# A helical minibinder against an aldose reductase-like protein

The target was an aldose reductase-like protein from Bilateria, possibly a single domain of it: MVNPNQVPKLKLNNGLEIPILGLGTWKSKPGEVTQAVKDAIDAGYRHIDCAWIYGNEKEIGEAIKAKIDEKIVKREDLFIVSKLWCTFHKPEAVEPALKQSLTALGLDYLDLYLMHAPFDFKPGDEKFPRDENNQVIPEGVDYVDTWKAMEQVYKKGLVKSIGVSNFNKRQIERLLELTTVVPVTNQVGV

The starting design was a 65-residue minibinder: QSESEEESLIELVDLVFQIAAADSEEEREELLEELLELMKEEGDEEIAKIAMPILKYFLRQQENQ

The predicted pose of the binder on its target:
């Protein structure tokens, strides 16, 4: 059961409950993750925790499609999560990044979209952009502005809920003070 | 395969995110021990050069809030 102690107690805006039995896909290699997700769905998993940064969303999508085609599950039986990577924090980058994940997964919507961390990185092809001193290169984007763009994709119905990840208490409090949609969760770890 | 190096980097950065998000000294110390153990496990010096600057940056962001 998900413990809400890390996020203020609020009911989900869409009326959905998060299934407690979730499959994390971090550390699952693309050549192995398709079968792992298929096996998990066969075993009763309905919550699949993905992220753009893991580099395996296409292969996860193949497993989801296979199990829907086999009529083991329907799309609405699944709770699919993905996460916005730090290089996409500019407000105008949020919807295109979401669509990259949707396209890779073969989905029309996510059940939950998370801001992966409150920290921004320089946009571009590098997952971890660094200067000549190996220091991360930020863009200077406030996560509040990133969140407001996430609110828009939520209002469009591209995602059923939005949340955050790897926020500390003060960052959550600031977000709650300055924005209107309350994050459904703050996922820490994995 | 170069994919295993990328996976190691993602794992390290995810630990750095958790350290930055920790709300207690005890939780932070446990996570720091886990990070050090991970860096020690594999060819560690080059990965540490990546992870430590990112950690330093994130902890500085918290101090400025």
């Amino acid at each position: 059961m998900v413990n809400p102690n890390q996020v203020p107690k609020l009911k989900l805006n869409n009326g959905l409950e998060i299934p407690i039995l979730g499959l994390g896909t971090w550390k699952s290699k693309p050549g192995e993750v398709t079968q792992a997700v298929k096996d998990a769905i066969d075993a009763g998993y309905r919550h699949i925790d993905c992220a753009w940064i893991y580099g395996n969303e296409k292969e996860i999508g193949e497993a989801i499609k296979a199990k829907i085609d086999e009529k083991i599950v329907k799309r609405e039986d699944l709770f699919i999560v993905s996460k916005l990577w730090c290089t996409f924090h500019k407000p105008e980058a949020v919807e295109p990044a979401l669509k990259q994940s949707l396209t890779a997964l073969g989905l029309d919507y996510l059940d939950l979209y998370l801001m992966h961390a409150p920290f921004d990185f320089k946009p571009g092809d590098e997952k971890f952009p660094r200067d000549e001193n190996n220091q991360v290169i930020p863009e200077g984007v406030d996560y509040v502005d990133t969140w407001k763009a996430m609110e828009q994709v939520y209002k469009k119905g591209l995602v059923k809920s939005i949340g955050v990840s790897n926020f500390n208490k003060r960052q959550i409090e600031r977000l709650l003070e300055l924005t209107t949609v309350v994050p459904v969760t703050n996922q820490v770890g994995v | 395969q170069s994919e295993s190096e990328e996976e190691s980097l993602i794992e390290l950065v995810d630990l750095v995110f958790q350290i930055a998000a920790a709300d207690s000294e005890e939780e932070r110390e446990e996570l720091l021990e886990e990070l050090l153990e991970l860096m020690k496990e594999e060819g560690d010096e080059e990965i540490a050069k990546i992870a430590m600057p990112i950690l330093k940056y994130f902890l500085r962001q918290q101090e400025n809030q």

The site consisted mostly of loops and was rich in aromatic side chains. Binder helix 1 ran from the target's W26, K27, K127 and F128 to a patch around its W85, H116, F119 and N166. Helix 3 lay against target F119, F121 and the stretch from R130 to P138.

All structures and binding effects here were computed, and experiments would be needed to confirm them. Each mutant was made from the best design so far, the incumbent, and compared with it.

## Helix 1 and the aromatic loops

The first mutant combined I10W and Q18H, and predicted affinity fell sharply. Binder I10 had nestled among target W26, I53, Y54 and F128, while Q18 had touched target G189. The mutant could not be placed reliably. Tryptophan may have been too bulky, but the two substitutions were not separated.

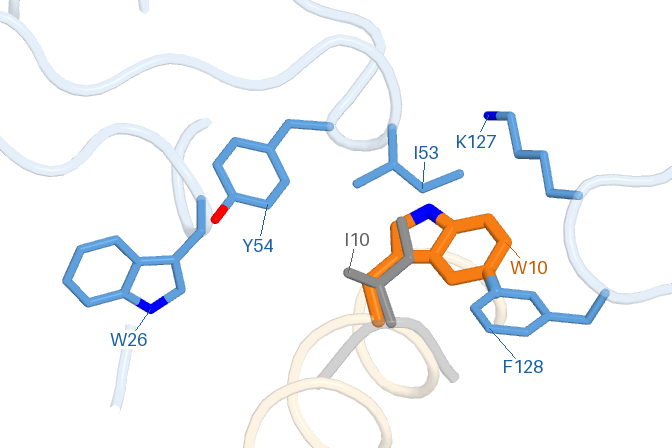
I10W is shown near target W26, I53, Y54 and F128, with the old side chain gray, the new one orange and target residues blue. These views use one predicted model apiece and draw its polar contacts as dashes; the text goes by what most predictions agree on, which may be fewer bonds.

With E6R, the modelled interaction got much weaker. Binder E6 had formed a salt bridge with target K127, and the mutant had no dependable binding geometry. Reversing the charge probably turned an attraction into a repulsion.

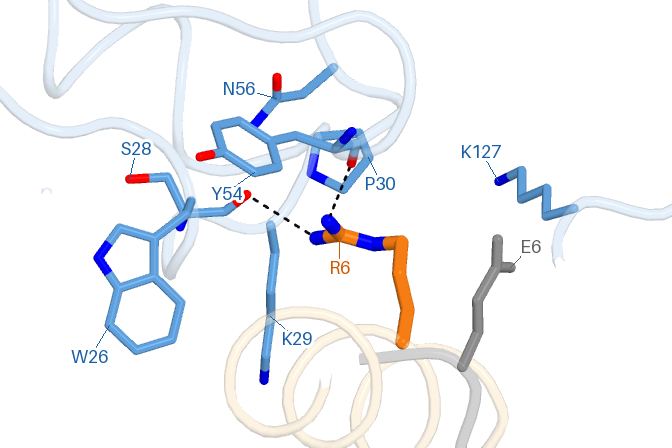
E6R is shown with target W26, K29 and K127.

V13I left predicted binding about the same. Valine and isoleucine both rested against target F128, so the extra carbon apparently fitted without adding anything useful.

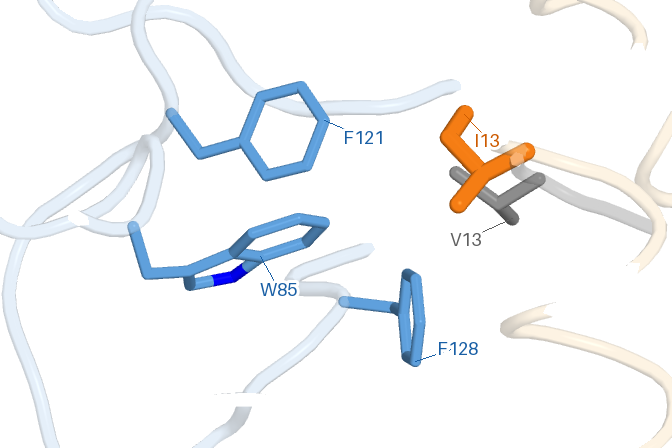
V13I appears beside target W85, F121 and F128.

F17W was computed to be unfavorable. Binder F17 had sat among target W85, C86, H116, A117, F119 and N166. The mutant's placement was uncertain, but the larger indole ring plausibly did not fit a space that suited a phenyl ring.

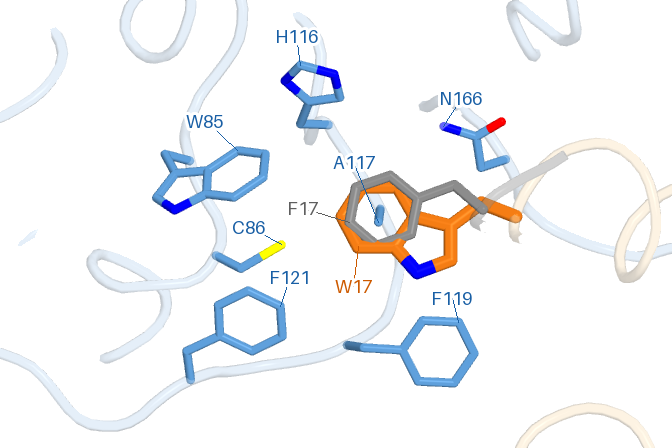
F17W is drawn among target W85, H116, F119 and N166.

For D14N, predicted affinity hardly moved. The binder's aspartate had touched target V190 and hydrogen-bonded to its backbone, whereas asparagine only grazed it. A new hydrogen bond between binder Q65 and target Q171 may have compensated.

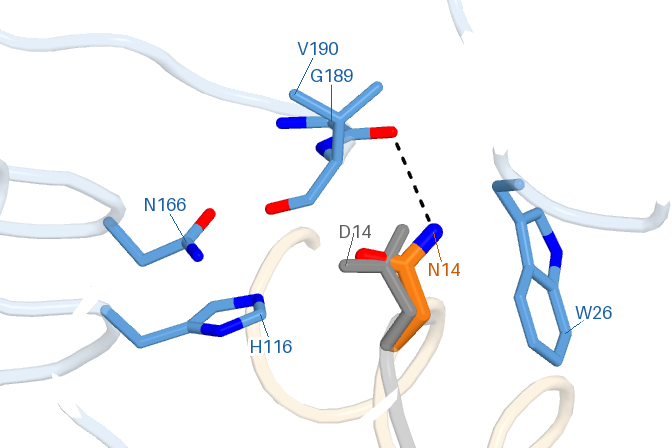
D14N is shown near target H116, N166 and V190.

A21F greatly reduced predicted binding. The alanine's methyl group had lain against target N166, and no trustworthy arrangement emerged with phenylalanine. A ring may have kept the helix from approaching closely. The starting design was still the incumbent.

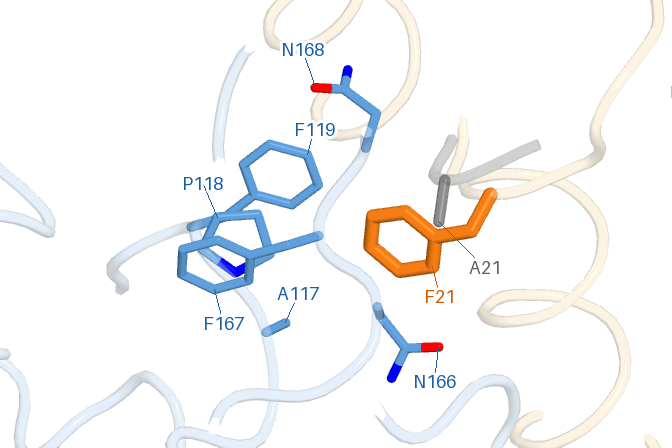
A21F appears with target F119, N166, F167 and N168.

## Around target F119 and H116

On helix 3, F58V raised predicted affinity and became the incumbent. Phenylalanine had contacted target F119 and F121, while valine reached only F119. Elsewhere, binder I54 gained contacts with target F128 and V136, and binder A21 with target V188, although binder E11 stopped packing against target K27. The smaller side chain may have let the helices settle better against the loops, trading a local contact for a broader fit.

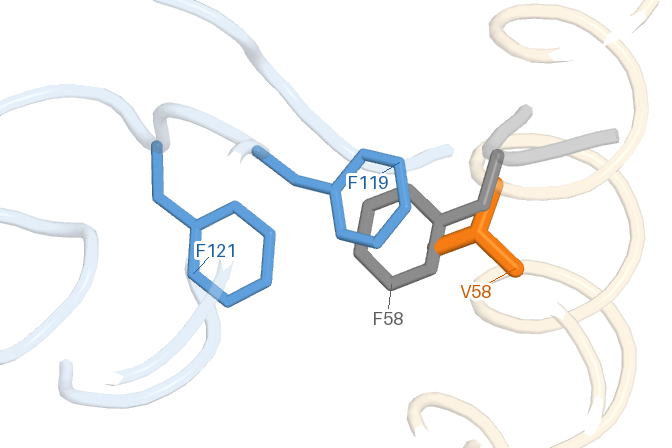
F58V is shown beside target F119 and F121.

S8D and D14E came together, and the modelled interaction got stronger. Binder position 8 had no lasting target contact in either form. In the incumbent, D14 had hydrogen-bonded to target H116. Glutamate kept that bond, packed against the histidine and added a hydrogen bond to target Y54, while binder E11 regained its packing with target K27. Glutamate's longer reach was a plausible explanation, though neither substitution was tested alone. Both were carried forward.

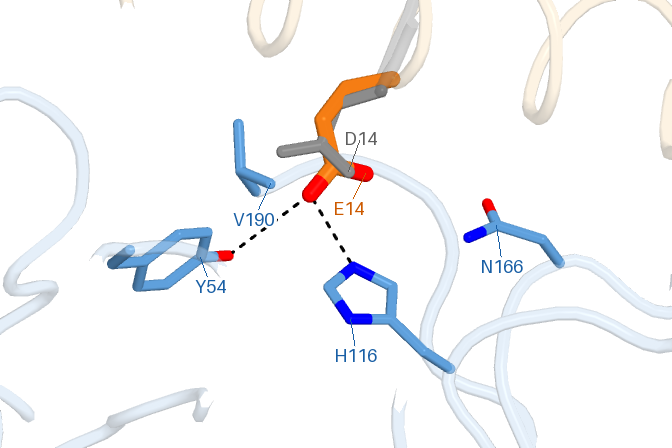
D14E is drawn with target Y54 and H116.

## Along the binding face of helix 1

The pairing of E7F with A21K was computed to be strongly unfavorable. Binder E7 had only brushed target W26 and K29, whereas phenylalanine lay against the target's W26, K27 and S28. Lysine kept alanine's contact with target N166 and extended to N168 and V188. Binder I50 gained target F128, but binder I10 lost it, and binder E11 lost its packing and salt bridge with target K27. The larger residues seemed to make contacts at the expense of existing ones.

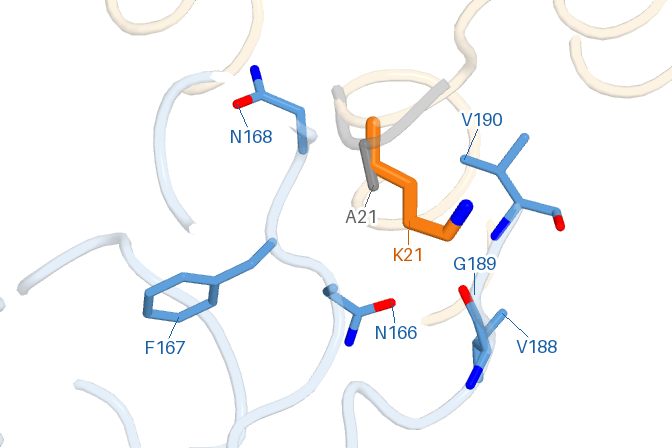
A21K appears near target N166, N168 and V188.

With L9W, predicted affinity fell. Tryptophan met target F128 as leucine had, but binder I10, E11 and P53 lost packing against target W26, K27 and Q135, respectively. Accommodating the large ring may have shifted the whole binder.

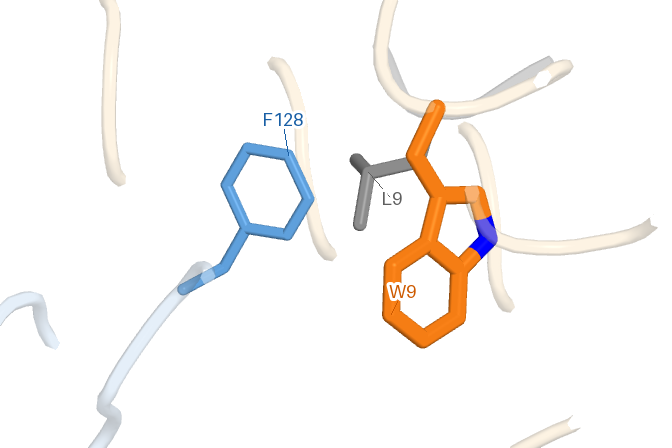
L9W is shown next to target F128.

A20H weakened the modelled interaction. Histidine kept alanine's contact with target F119, reached target N168 and hydrogen-bonded to target Q171. Those gains did not explain the result, although partly burying a polar ring can carry a cost.

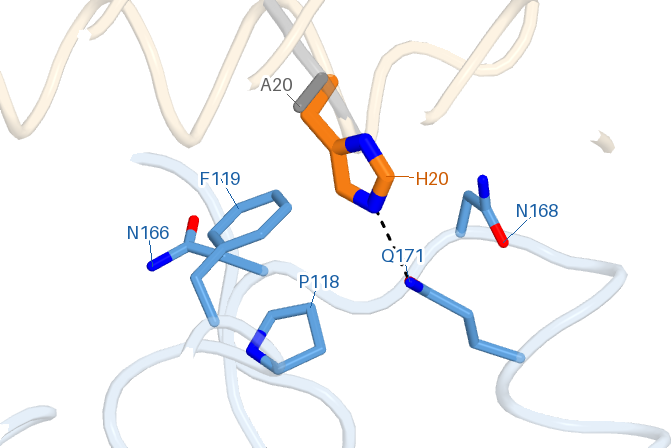
A20H is drawn with target F119, N168 and Q171.

When E3R was combined with A21L, predicted binding was greatly reduced. Binder position 3 merely went from skimming target P30 to skimming target K29. Leucine spread from target N166 to N168 and V188, as lysine had. Binder E11 again lost its packing and salt bridge with target K27, and binder I10 lost target W26. Every enlargement of A21 had thus accompanied a large loss, suggesting limited room, though only A21F isolated the position.

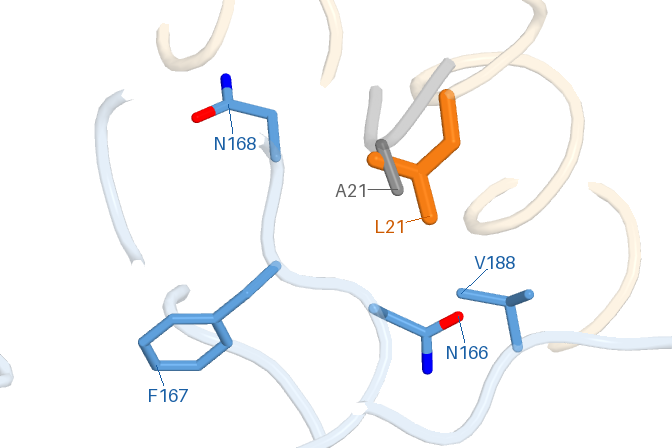
A21L is shown among target N166, F167, N168 and V188.

F17L sent predicted affinity steeply down. In the incumbent, phenylalanine had contacted target W85, C86, A117, F119 and N166, but the leucine mutant had no reliable placement. Taken with F17W, this suggested that hydrophobicity alone was insufficient, and that the pocket suited a flat ring of phenylalanine's size.

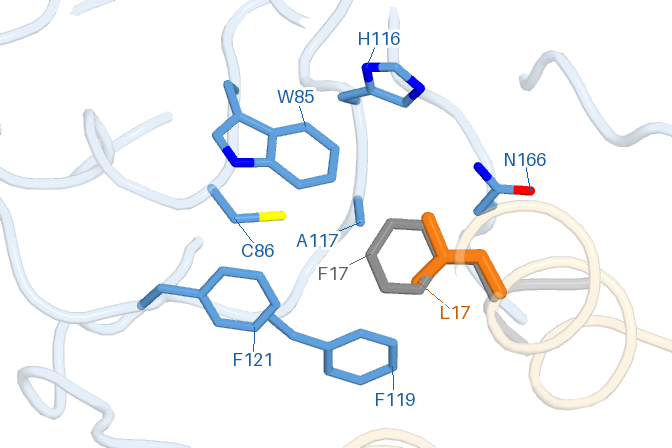
F17L appears with target W85, C86, F119 and N166.

The mutant carrying V13L and Q61E was computed to be unfavorable. The two positions still touched target F128 and F119, respectively, but binder Y57 lost a hydrogen bond to target D120. The new glutamate may have repelled that aspartate, although a poorer fit of leucine could not be excluded. The incumbent still carried only S8D, D14E and F58V.

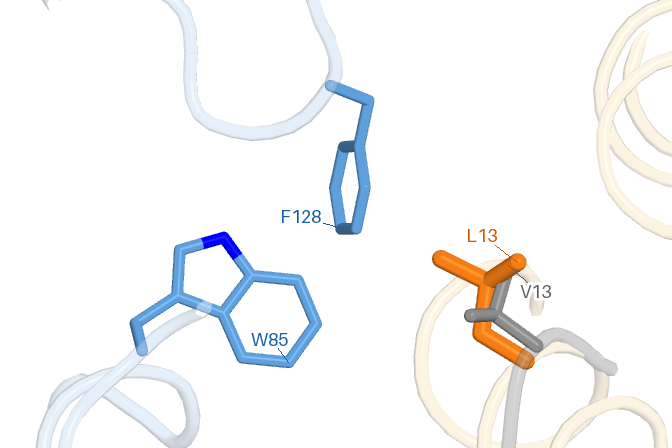
V13L is shown beside target W85 and F128.

## The polar rim and the binder's helix 2

P53N improved predicted binding and was kept in the incumbent. The binder's proline had rested against target N134 and Q135. Asparagine preserved those contacts and added hydrogen bonds to the N134 backbone and to Q135. Its amide offered polar groups that proline lacks, which probably suited this loop. Removing a proline may also have eased strain in helix 3.

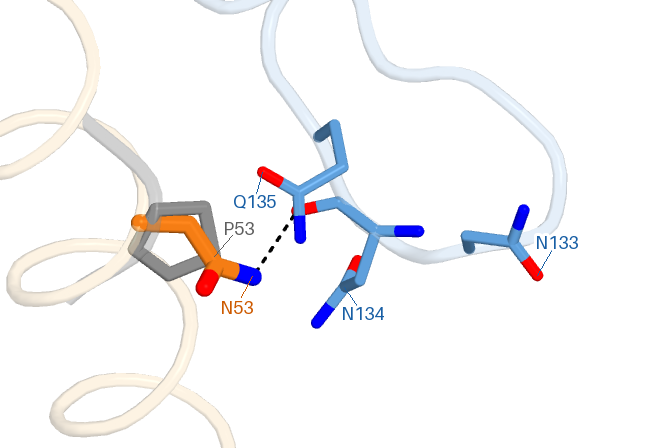
P53N is drawn with target N133, N134 and Q135.

D23N together with Q61K left the modelled interaction essentially unchanged. In a binder loop, asparagine retained aspartate's contact with target K169 and the hydrogen bond to its backbone, and also touched target N168. Lysine stayed against target F119 and formed a salt bridge with target D120. Exposed salt bridges often yield little because water competes for the charges, which may have applied here. Neither substitution was retained.

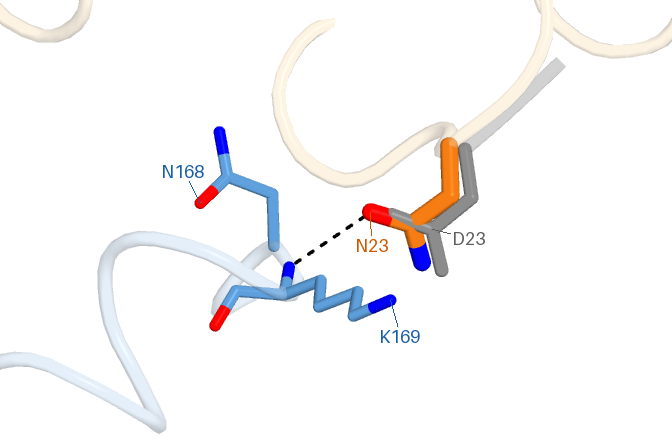
D23N appears beside target N168 and K169.

After I50T, predicted affinity was about level, and the incumbent stood. Threonine kept isoleucine's contact with target R130 and added a hydrogen bond to it. Meanwhile, binder D23 lost its hydrogen bond to the backbone of target K169, so the changes may have cancelled.

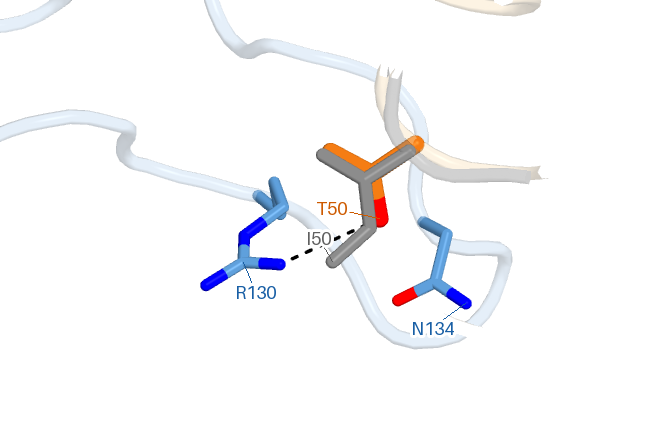
I50T is shown near target R130 and N134.

L35M, on helix 2, made no appreciable difference to predicted binding and was not kept. Neither side chain engaged the target consistently. A hydrogen bond appeared between binder Q65 and target Y143, without evident benefit.

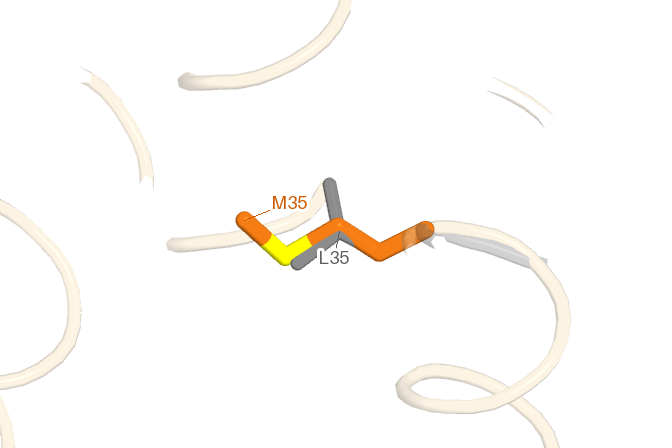
L35M is shown with no target residue close enough to draw.

## The interface as a whole

The best design carried S8D, D14E, P53N and F58V. Its predicted binding was far better than the starting design's, and its interface was modelled with confidence.

Its sequence was: QSESEEEDLIELVELVFQIAAADSEEEREELLEELLELMKEEGDEEIAKIAMNILKYVLRQQENQ

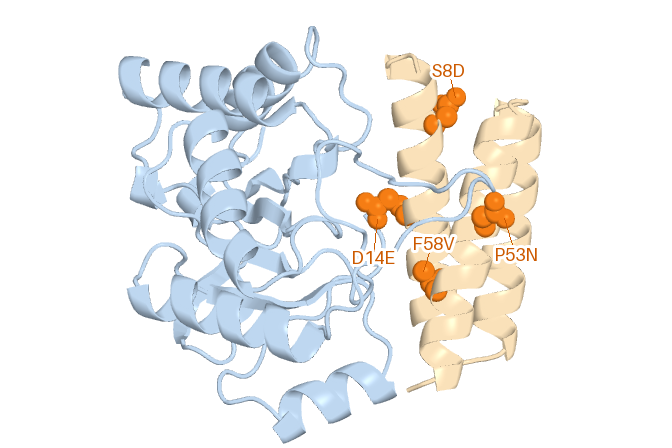
The final complex is shown with the target pale blue, the binder pale orange and the side chains that differ from the start as orange spheres.

The predictions favored a hydrophobic face of closely matched size on helix 1. Binder F17 occupied the pocket by target W85 and F119, where neither leucine nor tryptophan could replace it. The binder's aliphatic L9, I10 and V13 covered target F128, with isoleucine tolerated at 13, and alanine was preferred at 20 and 21. On helix 3, valine was favored over phenylalanine at 58, while binder I54 and Y57 lay against target V136 and nearby aromatic residues.

Around that core, the predictions favored polar side chains within reach of a partner. These were glutamates at binder positions 6 and 11 for target K127 and K27, glutamate at 14 (introduced alongside S8D) for target Y54 and H116, and asparagine at 53 for target N134 and Q135.

They disfavored a positive charge at binder position 6, added bulk at 9, 20 or 21, and possibly bulk at 10 or an acid at 61. Extra contacts alone did not ensure higher predicted affinity, especially when a larger side chain disturbed those the binder already had.